# Mutating a Nanobody Against an MpsC Domain Protein

The target is the Na+-translocating membrane potential-generating system MpsC domain-containing protein from Pleurocapsales: MAQNLPTSGQLERNLSQSIQKLYRQELEHSPSKVTCQLFGNQLAIVIEDALTAVEKTLANTEEDSKTVKQLNGAINEAIESKLKTLIEEILAVDVHDILFDSTLKTNRTGAIVTLAQPPQVRNPESIPKNKNGKSNK

The starting binder is a nanobody of 118 residues: EVQLQESGGGLVQAGGSLRLSCAASGSPLTNAAEGWYRQAPGKQREVVAVIFSSGKQVYVDSVKGRFTISRDNAKNTVYLQMNSLKPEDTAVYYCNVSGLRRVPGGEWGKGTLVTVSS

Here is the predicted structure of the unmutated complex.
């Protein structure tokens, strides 16, 4: 049955495409790039050009980034449950934790996702092993 | 060109409720995100709630469970139902429309004052 399993690269590509779709459908915004990488029982996500039009509008009309940061946090929180569900559906494993934050100056959102177990793939040796949380950078 | 008019503000006792309206006129608001913001005297403007054209609703923590944002597309109007009001909710409330390609800064209303007495 291993030949019916996806590769780790197929899962990562599916996640990236599905997260872009999630942003487009829920927030009316298409990030310029979504990168996903599995390592051990974790998933790293980087979303480039993650700020929505509403956040950019506030950045243009506000002298202080506090309001934009507040809105960004609220948007990230509001989308988190759907992101969790999406990851669980694609990887077929439970998500234990999501660390999720944005860098407004560089317009980037990042997440580190802890999985209950590594996803089942036909190429398990291609998933970098998690030695001390720094091994795949 | 879009013009926004807020209404529904006023004086209310703590624990009370108000419903704010933001009526849009001019171009249709298709594919635009709409939001409510507030500014208390001497403070910076802060976000209260945003609704995307998808229907996705976003709230700041201080109003979750107490405020509800909604949209009536037929009337081109966005509402903010404010329940369990507190004195710290006292502010001028503004609506904003974002995501308009020809208006990169978006459009703001003139605001409606909400005063919550203790």
């Amino acid at each position: 049955m291993a030949q019916n399993l996806p590769t780790s690269g197929q899962l990562e590509r599916n996640l990236s495409q599905s997260i872009q779709k999630l942003y487009r459908q829920e927030l009316e915004h298409s990030p310029s790039k979504v990168t996903c990488q599995l390592f051990g029982n974790q998933l790293a996500i980087v979303i480039e050009d993650a700020l929505t039009a509403v956040e950019k509008t506030l950045a243009n009309t506000e002298e202080d980034s506090k309001t934009v940061k507040q809105l960004n946090g609220a948007i990230n929180e509001a989308i988190e449950s759907k992101l969790k569900t999406l990851i669980e559906e694609i990887l077929a494993v439970d998500v234990h934790d999501i660390l999720f934050d944005s860098t407004l100056k560089t317009n980037r959102t990042g997440a580190i996702v802890t999985l209950a177990q590594p996803p089942q793939v036909r190429n398990p040796e291609s998933i970098p092993k998690n030695k001390n949380g720094k091994s795949n950078k | 060109e879009v013009q926004l008019q807020e209404s529904g503000g006023g004086l209310v006792q703590a624990g009370g409720s108000l419903r704010l309206s933001c009526a849009a006129s001019g171009s249709p608001l298709t594919n635009a995100a709409e939001g409510w913001y507030r500014q208390a005297p001497g403070k910076q403007r802060e976000v209260v709630a945003v609704i995307f054209s998808s229907g996705k609703q976003v709230y700041v923590d201080s109003v979750k469970g107490r405020f509800t944002i909604s949209r009536d597309n037929a009337k081109n109007t966005v509402y903010l139902q404010m329940n369990s009001l507190k004195p710290e909710d006292t502010a001028v409330y503004y609506c904003n429309v974002s995501g308009l390609r020809r208006v990169p800064g978006g459009e703001w209303g003139k605001g409606t004052l909400v005063t919550v007495s203790s």

The site is mostly helical. On the target, Leu27, Val54, Leu58, Leu71, Ala74 and Ile75 offer nonpolar surface, accompanied by acidic residues such as Glu26, Glu28, Asp64 and Glu77. The nanobody meets them with its framework and its CDR2 and CDR3 loops. Numbering is sequential along each chain and follows no antibody scheme.

Every structure and outcome here reflects a computed view of the interface, not a laboratory measurement. Each round mutates the baseline, meaning the best design so far, and is judged against it.

## Round 1: K56L

For the K56L variant, the predicted verdict is a greatly improved binder. In CDR2, Lys56 rests against target Ala78 and hydrogen-bonds to its backbone. Leucine only grazes target Glu26, Leu27, Ala78, Ile79 and Lys82, and binder Val47 loses its backbone hydrogen bond to target Gln70. The gain may come from removing a positive charge from a partly nonpolar patch beside target Lys82. K56L joins the baseline.

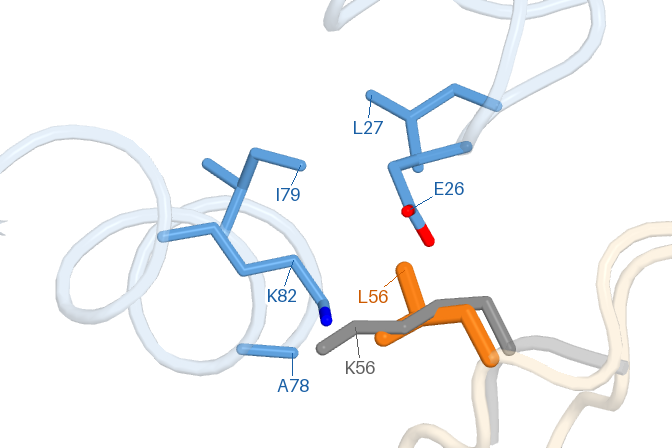
K56L beside target Glu26, Leu27, Ala78, Ile79 and Lys82, with the old side chain gray, the new one orange and target residues blue. These views use one predicted model apiece and draw its polar contacts as dashes; the discussion ignores those that don't recur across predictions.

## Round 2: S53V/G99F

If S53V/G99F is introduced, binding is expected to improve. In CDR2, Val53 gives up serine's side-chain hydrogen bond to target Glu28 but retains the backbone bond and packing. In CDR3, Gly99 brushes target Ala53, whereas Phe99 finds no lasting partner. Elsewhere, binder Arg45 gains a salt bridge to target Glu62, and binder Glu46 and Val47 gain hydrogen bonds to target Gln70. Neither mutation can be credited alone, and both are carried forward.

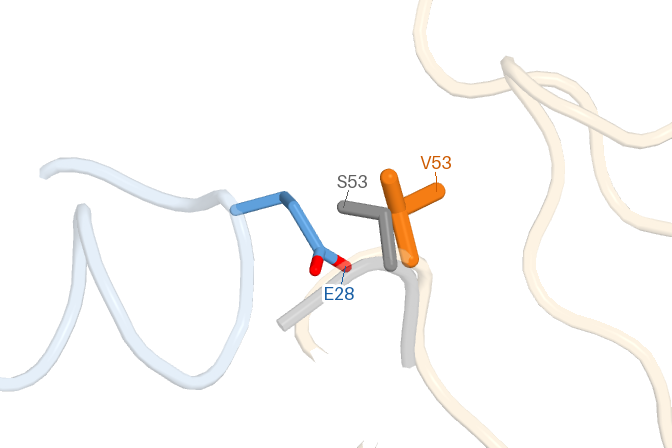
S53V beside target Glu28.

## Round 3: F52S/G106H

In predicted binding, the F52S/G106H variant is severely impaired. Phe52 of CDR2 lies against target Leu27, Glu28, Thr52, Val54 and Ile75, while Gly106 of CDR3 just reaches target Thr57. The variant cannot be placed reliably, so its contacts are unknown. Losing a well-surrounded aromatic ring is a plausible cause, although the histidine may contribute. The baseline stands.

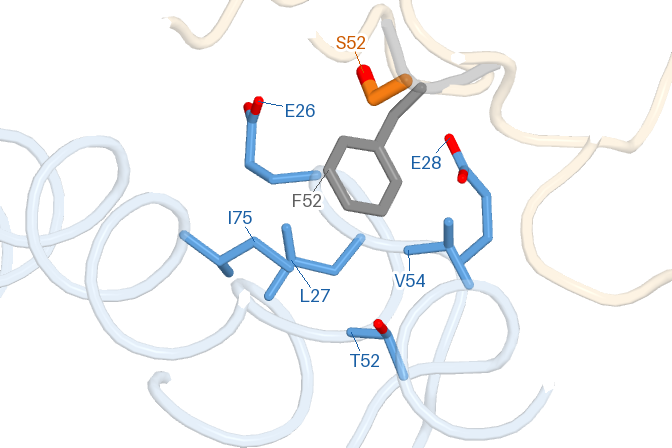
F52S, overlaid on the earlier design's pose, with target Glu26, Leu27, Glu28, Thr52, Val54 and Ile75.

## Round 4: L100Q

When L100Q is modeled, the stability of the complex is essentially unaffected. Leu100 of CDR3 leans on target Glu28, and glutamine keeps that contact while adding a hydrogen bond to its backbone. Binder Val50 gains packing against target Val54, but framework Gln44, Arg45 and Glu46 lose polar links to the target. These changes may offset one another. Leu100 stays.

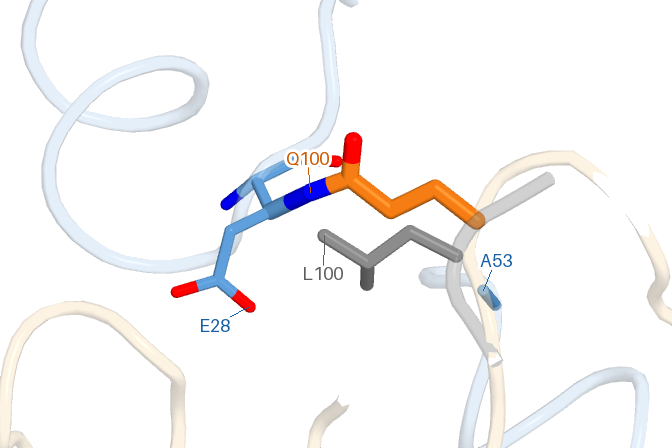
L100Q with target Glu28 and Ala53.

## Round 5: S54N

The modeled interaction of the S54N variant loses strength against the baseline. Ser54 of CDR2 fits against target Glu26 and hydrogen-bonds to its backbone. Asparagine bonds to the backbone of target Gln25 instead, while the main-chain link to target Glu28 survives. Binder Gln44, Arg45 and Gly105 also lose polar contacts, suggesting that the longer side chain shifts the wider fit. The mutation is dropped.

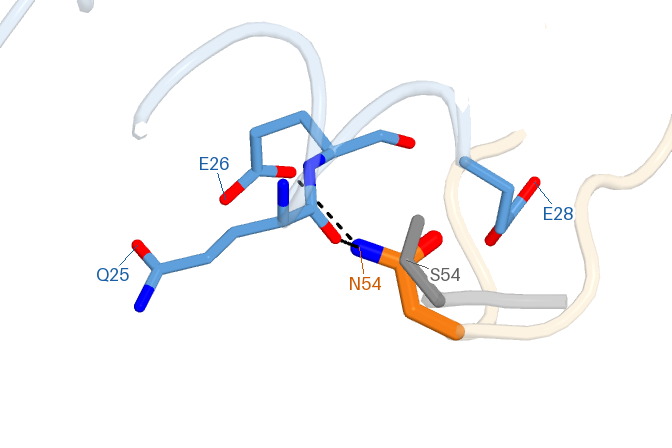
S54N with target Gln25, Glu26 and Glu28.

## Round 6: A33F

For A33F, the computed verdict is an impaired binder. Ala33 of CDR1 has only slight contact with target Val54, whereas phenylalanine presses against target Ala53 and Val54. However, binder Ser98 loses its packing with target Val54 and Thr57, and binder Gln44 its hydrogen bond to target Asp64. The ring appears to win its place at a neighbor's expense. Ala33 is retained.

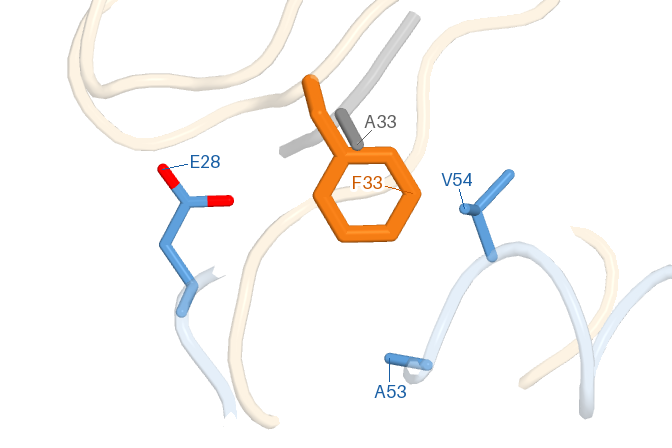
A33F with target Glu28, Ala53 and Val54.

## Round 7: S54L

If S54L is introduced, binding is predicted to weaken. Leucine lies against target Gln25 and preserves the main-chain bond to target Glu28, but serine's packing and hydrogen bond with target Glu26 disappear. Among other losses, binder Phe52 parts from target Thr52. As with asparagine, contact with target Gln25 seems a poor exchange for the hold on Glu26. The baseline keeps Ser54.

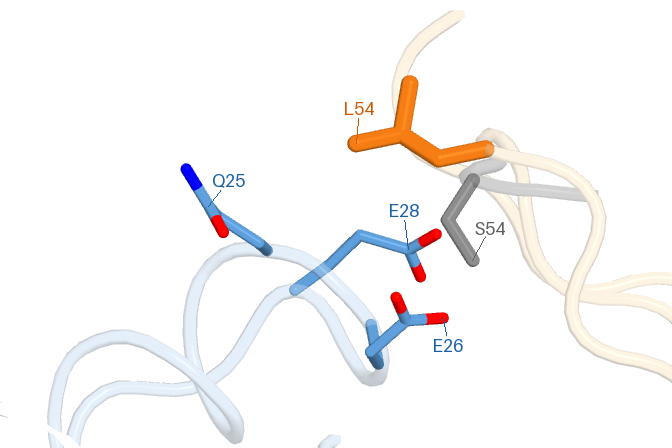
S54L with target Gln25, Glu26 and Glu28.

## Round 8: L56Y/P104I

In computed binding, the L56Y/P104I variant is greatly impaired. Where Leu56 makes light contact, Tyr56 fits against target Glu26, Leu27, Ala78, Ile79 and Lys82 and hydrogen-bonds to the backbones of Ala78 and Ile79. In CDR3, Pro104 skims target Thr57 and Asn60, and isoleucine only Thr57. Binder Gly105 and Trp108 lose their hold on target Thr61. The contacts do not readily explain so large a decline, and neither mutation is isolated or kept.

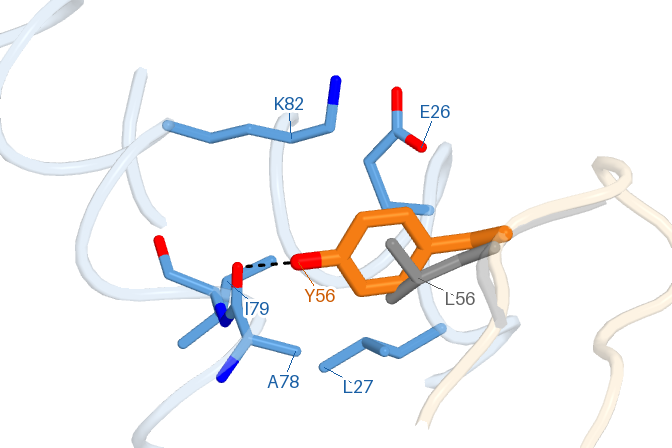
L56Y with target Glu26, Leu27, Ala78, Ile79 and Lys82.

## Round 9: S98T/R101G

When S98T/R101G is modeled, the complex is stabilized. Both positions lie in CDR3. Ser98 contacts target Val54 and Thr57, while threonine settles against target Ala53 and Val54, a nonpolar surface that may suit its extra methyl group. Position 101 has no persistent partner before or after, and binder Gly105 and Trp108 lose their links to target Thr61. The gain belongs to the pair, and both enter the baseline.

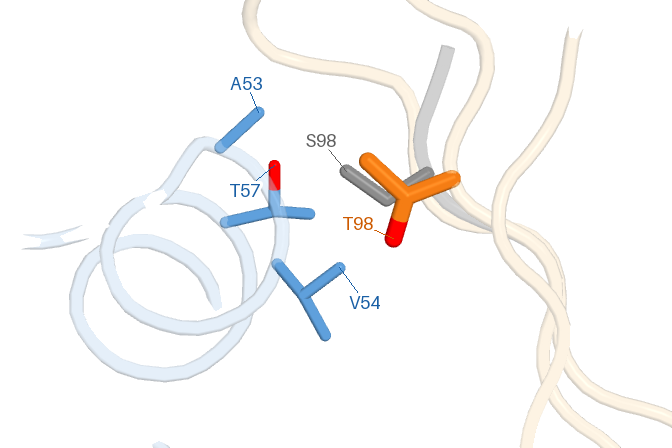
S98T with target Ala53, Val54 and Thr57.

## Round 10: G106S

The predicted interaction of the G106S variant keeps roughly the strength of the baseline. Gly106 of CDR3 grazes target Thr57, and serine extends this faint contact to target Thr61. The position seems to have room for a small polar side chain without offering it a firm partner. Gly106 remains.

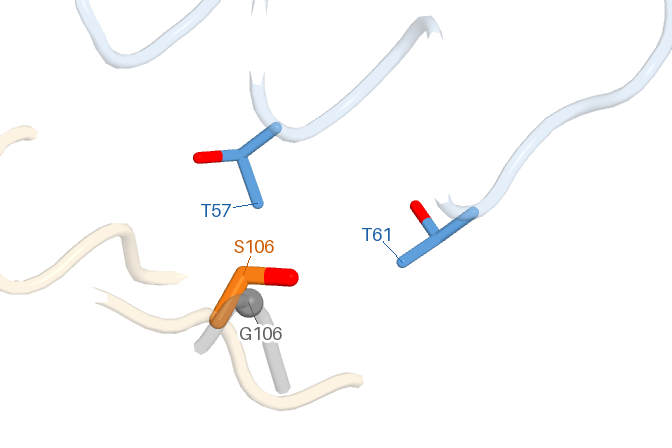
G106S with target Thr57 and Thr61.

## Round 11: S54R/G106L

For S54R/G106L, the predicted verdict is a roughly equivalent binder. Arg54 keeps the main-chain bond to target Glu28 but loses serine's contacts with target Glu26. Leu106 reaches beyond glycine to lie against target Thr57, Leu58 and Thr61. Since other replacements of Ser54 weaken predicted binding, the new packing may be compensating for a loss, though neither mutation is examined alone. The baseline is unchanged.

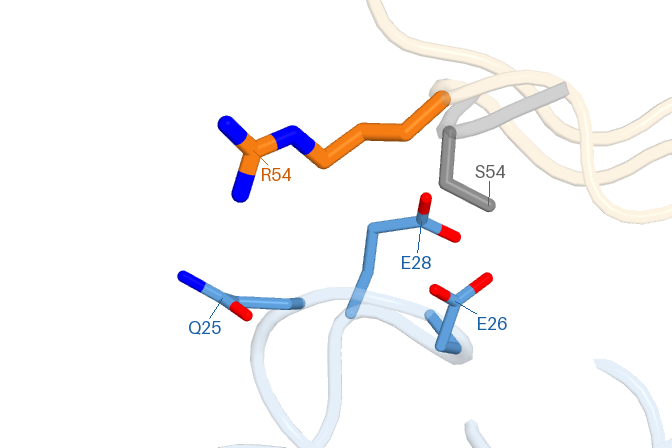
S54R with target Gln25, Glu26 and Glu28.

## Round 12: V53H/T98N

If V53H/T98N is introduced, binding is expected to weaken sharply. His53 preserves valine's contacts with target Glu28. Asn98 hydrogen-bonds to target Thr57 and the backbone of target Ala53, but gives up threonine's packing against target Val54. Framework Arg45 loses its backbone bond to target Thr67, and framework Val47 and Val60 lose contacts with target Gln70. The new hydrogen bonds apparently fail to repay a poorer overall fit, which either mutation could cause. Both are discarded.

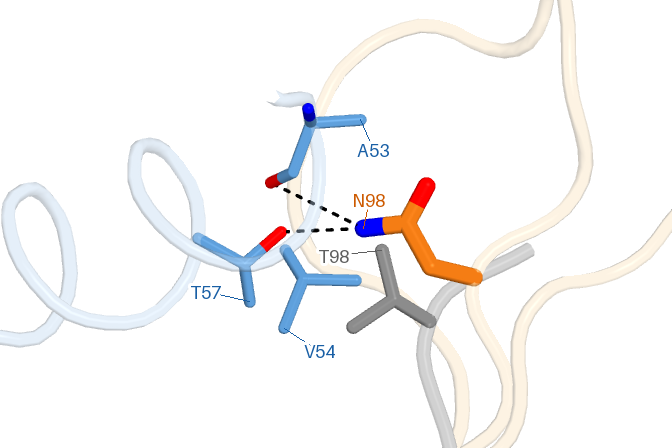
T98N with target Ala53, Val54 and Thr57.

## Round 13: F52I/L56R

In modeled binding, the F52I/L56R variant is severely impaired. No dependable arrangement of the complex emerges, so any explanation rests on the old contacts. Isoleucine removes the ring that spans target Leu27, Glu28, Thr52 and Ile75, while arginine returns a positive charge to the neighborhood of target Lys82. Either CDR2 change could be costly, and neither is kept.

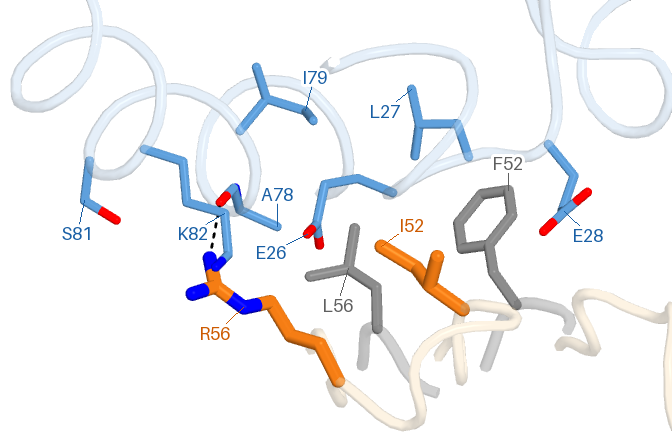
F52I/L56R with target Glu26, Leu27, Glu28, Ala78, Ile79, Ser81 and Lys82.

## Round 14: L100K

When L100K is modeled, the complex is destabilized. Lysine, like leucine, rests on target Glu28, but forms no salt bridge despite the opposite charges. The contacts leave the decline unexplained. Because neutral glutamine is tolerated here, one possibility is that lysine pays for partly shielding its charge from water. Leu100 stays.

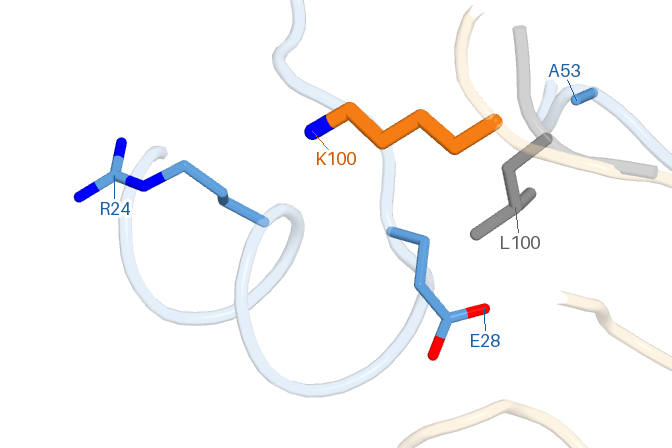
L100K with target Arg24, Glu28 and Ala53.

## Round 15: N31L/G101R

The computed interaction of the N31L/G101R variant keeps about the strength of the baseline. Neither position 31 in CDR1 nor position 101 in CDR3 engages the target consistently, before or after. Binder Phe52, Val53 and Ser54 lose contacts with target Glu28, while binder Trp108 gains one with target Glu63. The tolerated return of arginine hints that Thr98 matters more in round 9, but N31L clouds the comparison. Neither mutation is adopted.

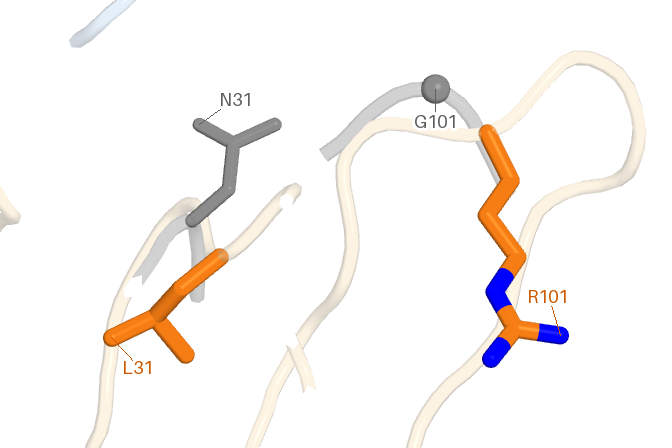
N31L/G101R, with no target residue near enough to draw.

## Round 16: V103E/G106S

For V103E/G106S, the modeled verdict is an essentially equivalent binder. In CDR3, neither Val103 nor Glu103 holds a contact with the target, and Ser106, like glycine, merely brushes target Thr57. As G106S alone changes little, the added negative charge also appears neutral. The baseline stands.

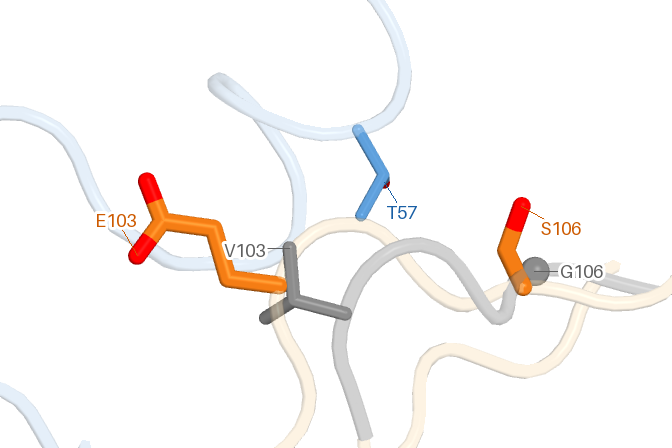
V103E/G106S with target Thr57.

## Round 17: V58R/G105I

If V58R/G105I is introduced, binding is predicted to weaken greatly. Val58 of CDR2 sits against target Ala74 and Ile75, and Gly105 of CDR3 lightly meets target Thr57. The variant's placement is too uncertain to assign contacts. A long, charged arginine probably suits the nonpolar patch poorly, but isoleucine could also restrict the CDR3 backbone. Both are set aside.

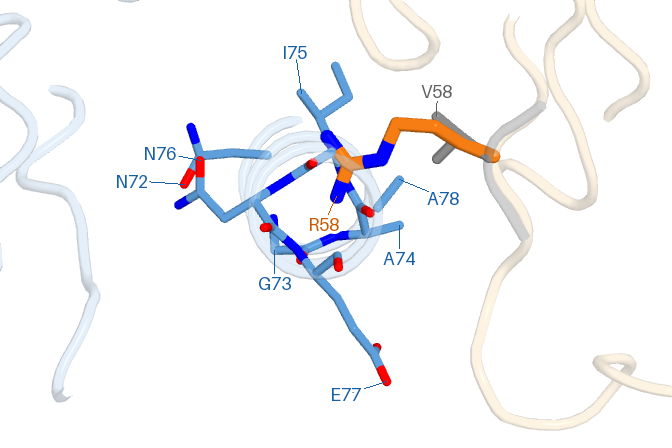
V58R, overlaid on the earlier design's pose, with target residues Asn72 through Ala78.

## The resulting design: S53V/K56L/S98T/G99F/R101G

The best design is the baseline established in round 9: EVQLQESGGGLVQAGGSLRLSCAASGSPLTNAAEGWYRQAPGKQREVVAVIFVSGLQVYVDSVKGRFTISRDNAKNTVYLQMNSLKPEDTAVYYCNVTFLGRVPGGEWGKGTLVTVSS

It is predicted to bind far better than the starting nanobody, and its interface is modeled with confidence.

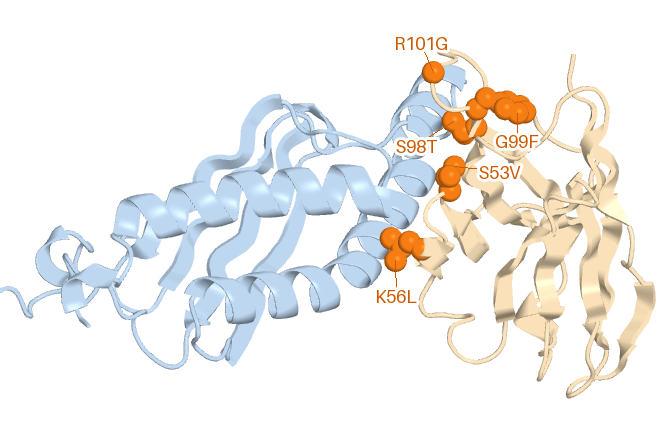
The final complex, with the target pale blue, the binder pale orange and the side chains that differ from the start as orange spheres.

## What this target wants from a binder

The predictions favor a CDR2 that covers nonpolar surface with uncharged side chains. That means aromatic Phe52 against target Leu27 and Ile75, compact Val58 against target Ala74 and Ile75, and leucine at position 56, the clearest single gain. Small, polar Ser54 is preferred for reaching the backbone of target Glu26, while the main chain of binder residues 53 and 54 holds target Glu28.

In CDR3, the favored design places Thr98 against target Ala53 and Val54, with a neutral residue at position 100. Binder positions 31, 101, 103 and 106 appear more permissive. The unmutated framework completes the interface, with Tyr37 and Trp108 on target Leu58, residues 44 to 47 along target Asp64, Thr67, Gln70 and Leu71, and Lys64 paired with target Glu77.

The predictions discourage a bulky ring at binder position 33, larger residues at 54, and positive charge at 56 or 100, despite the site's acidic residues. Replacing Phe52 or Val58 also looks risky, although that evidence comes only from paired mutations. Added hydrogen bonds or packing do not by themselves improve predicted binding, so each new contact is best weighed against what the rest of the interface loses.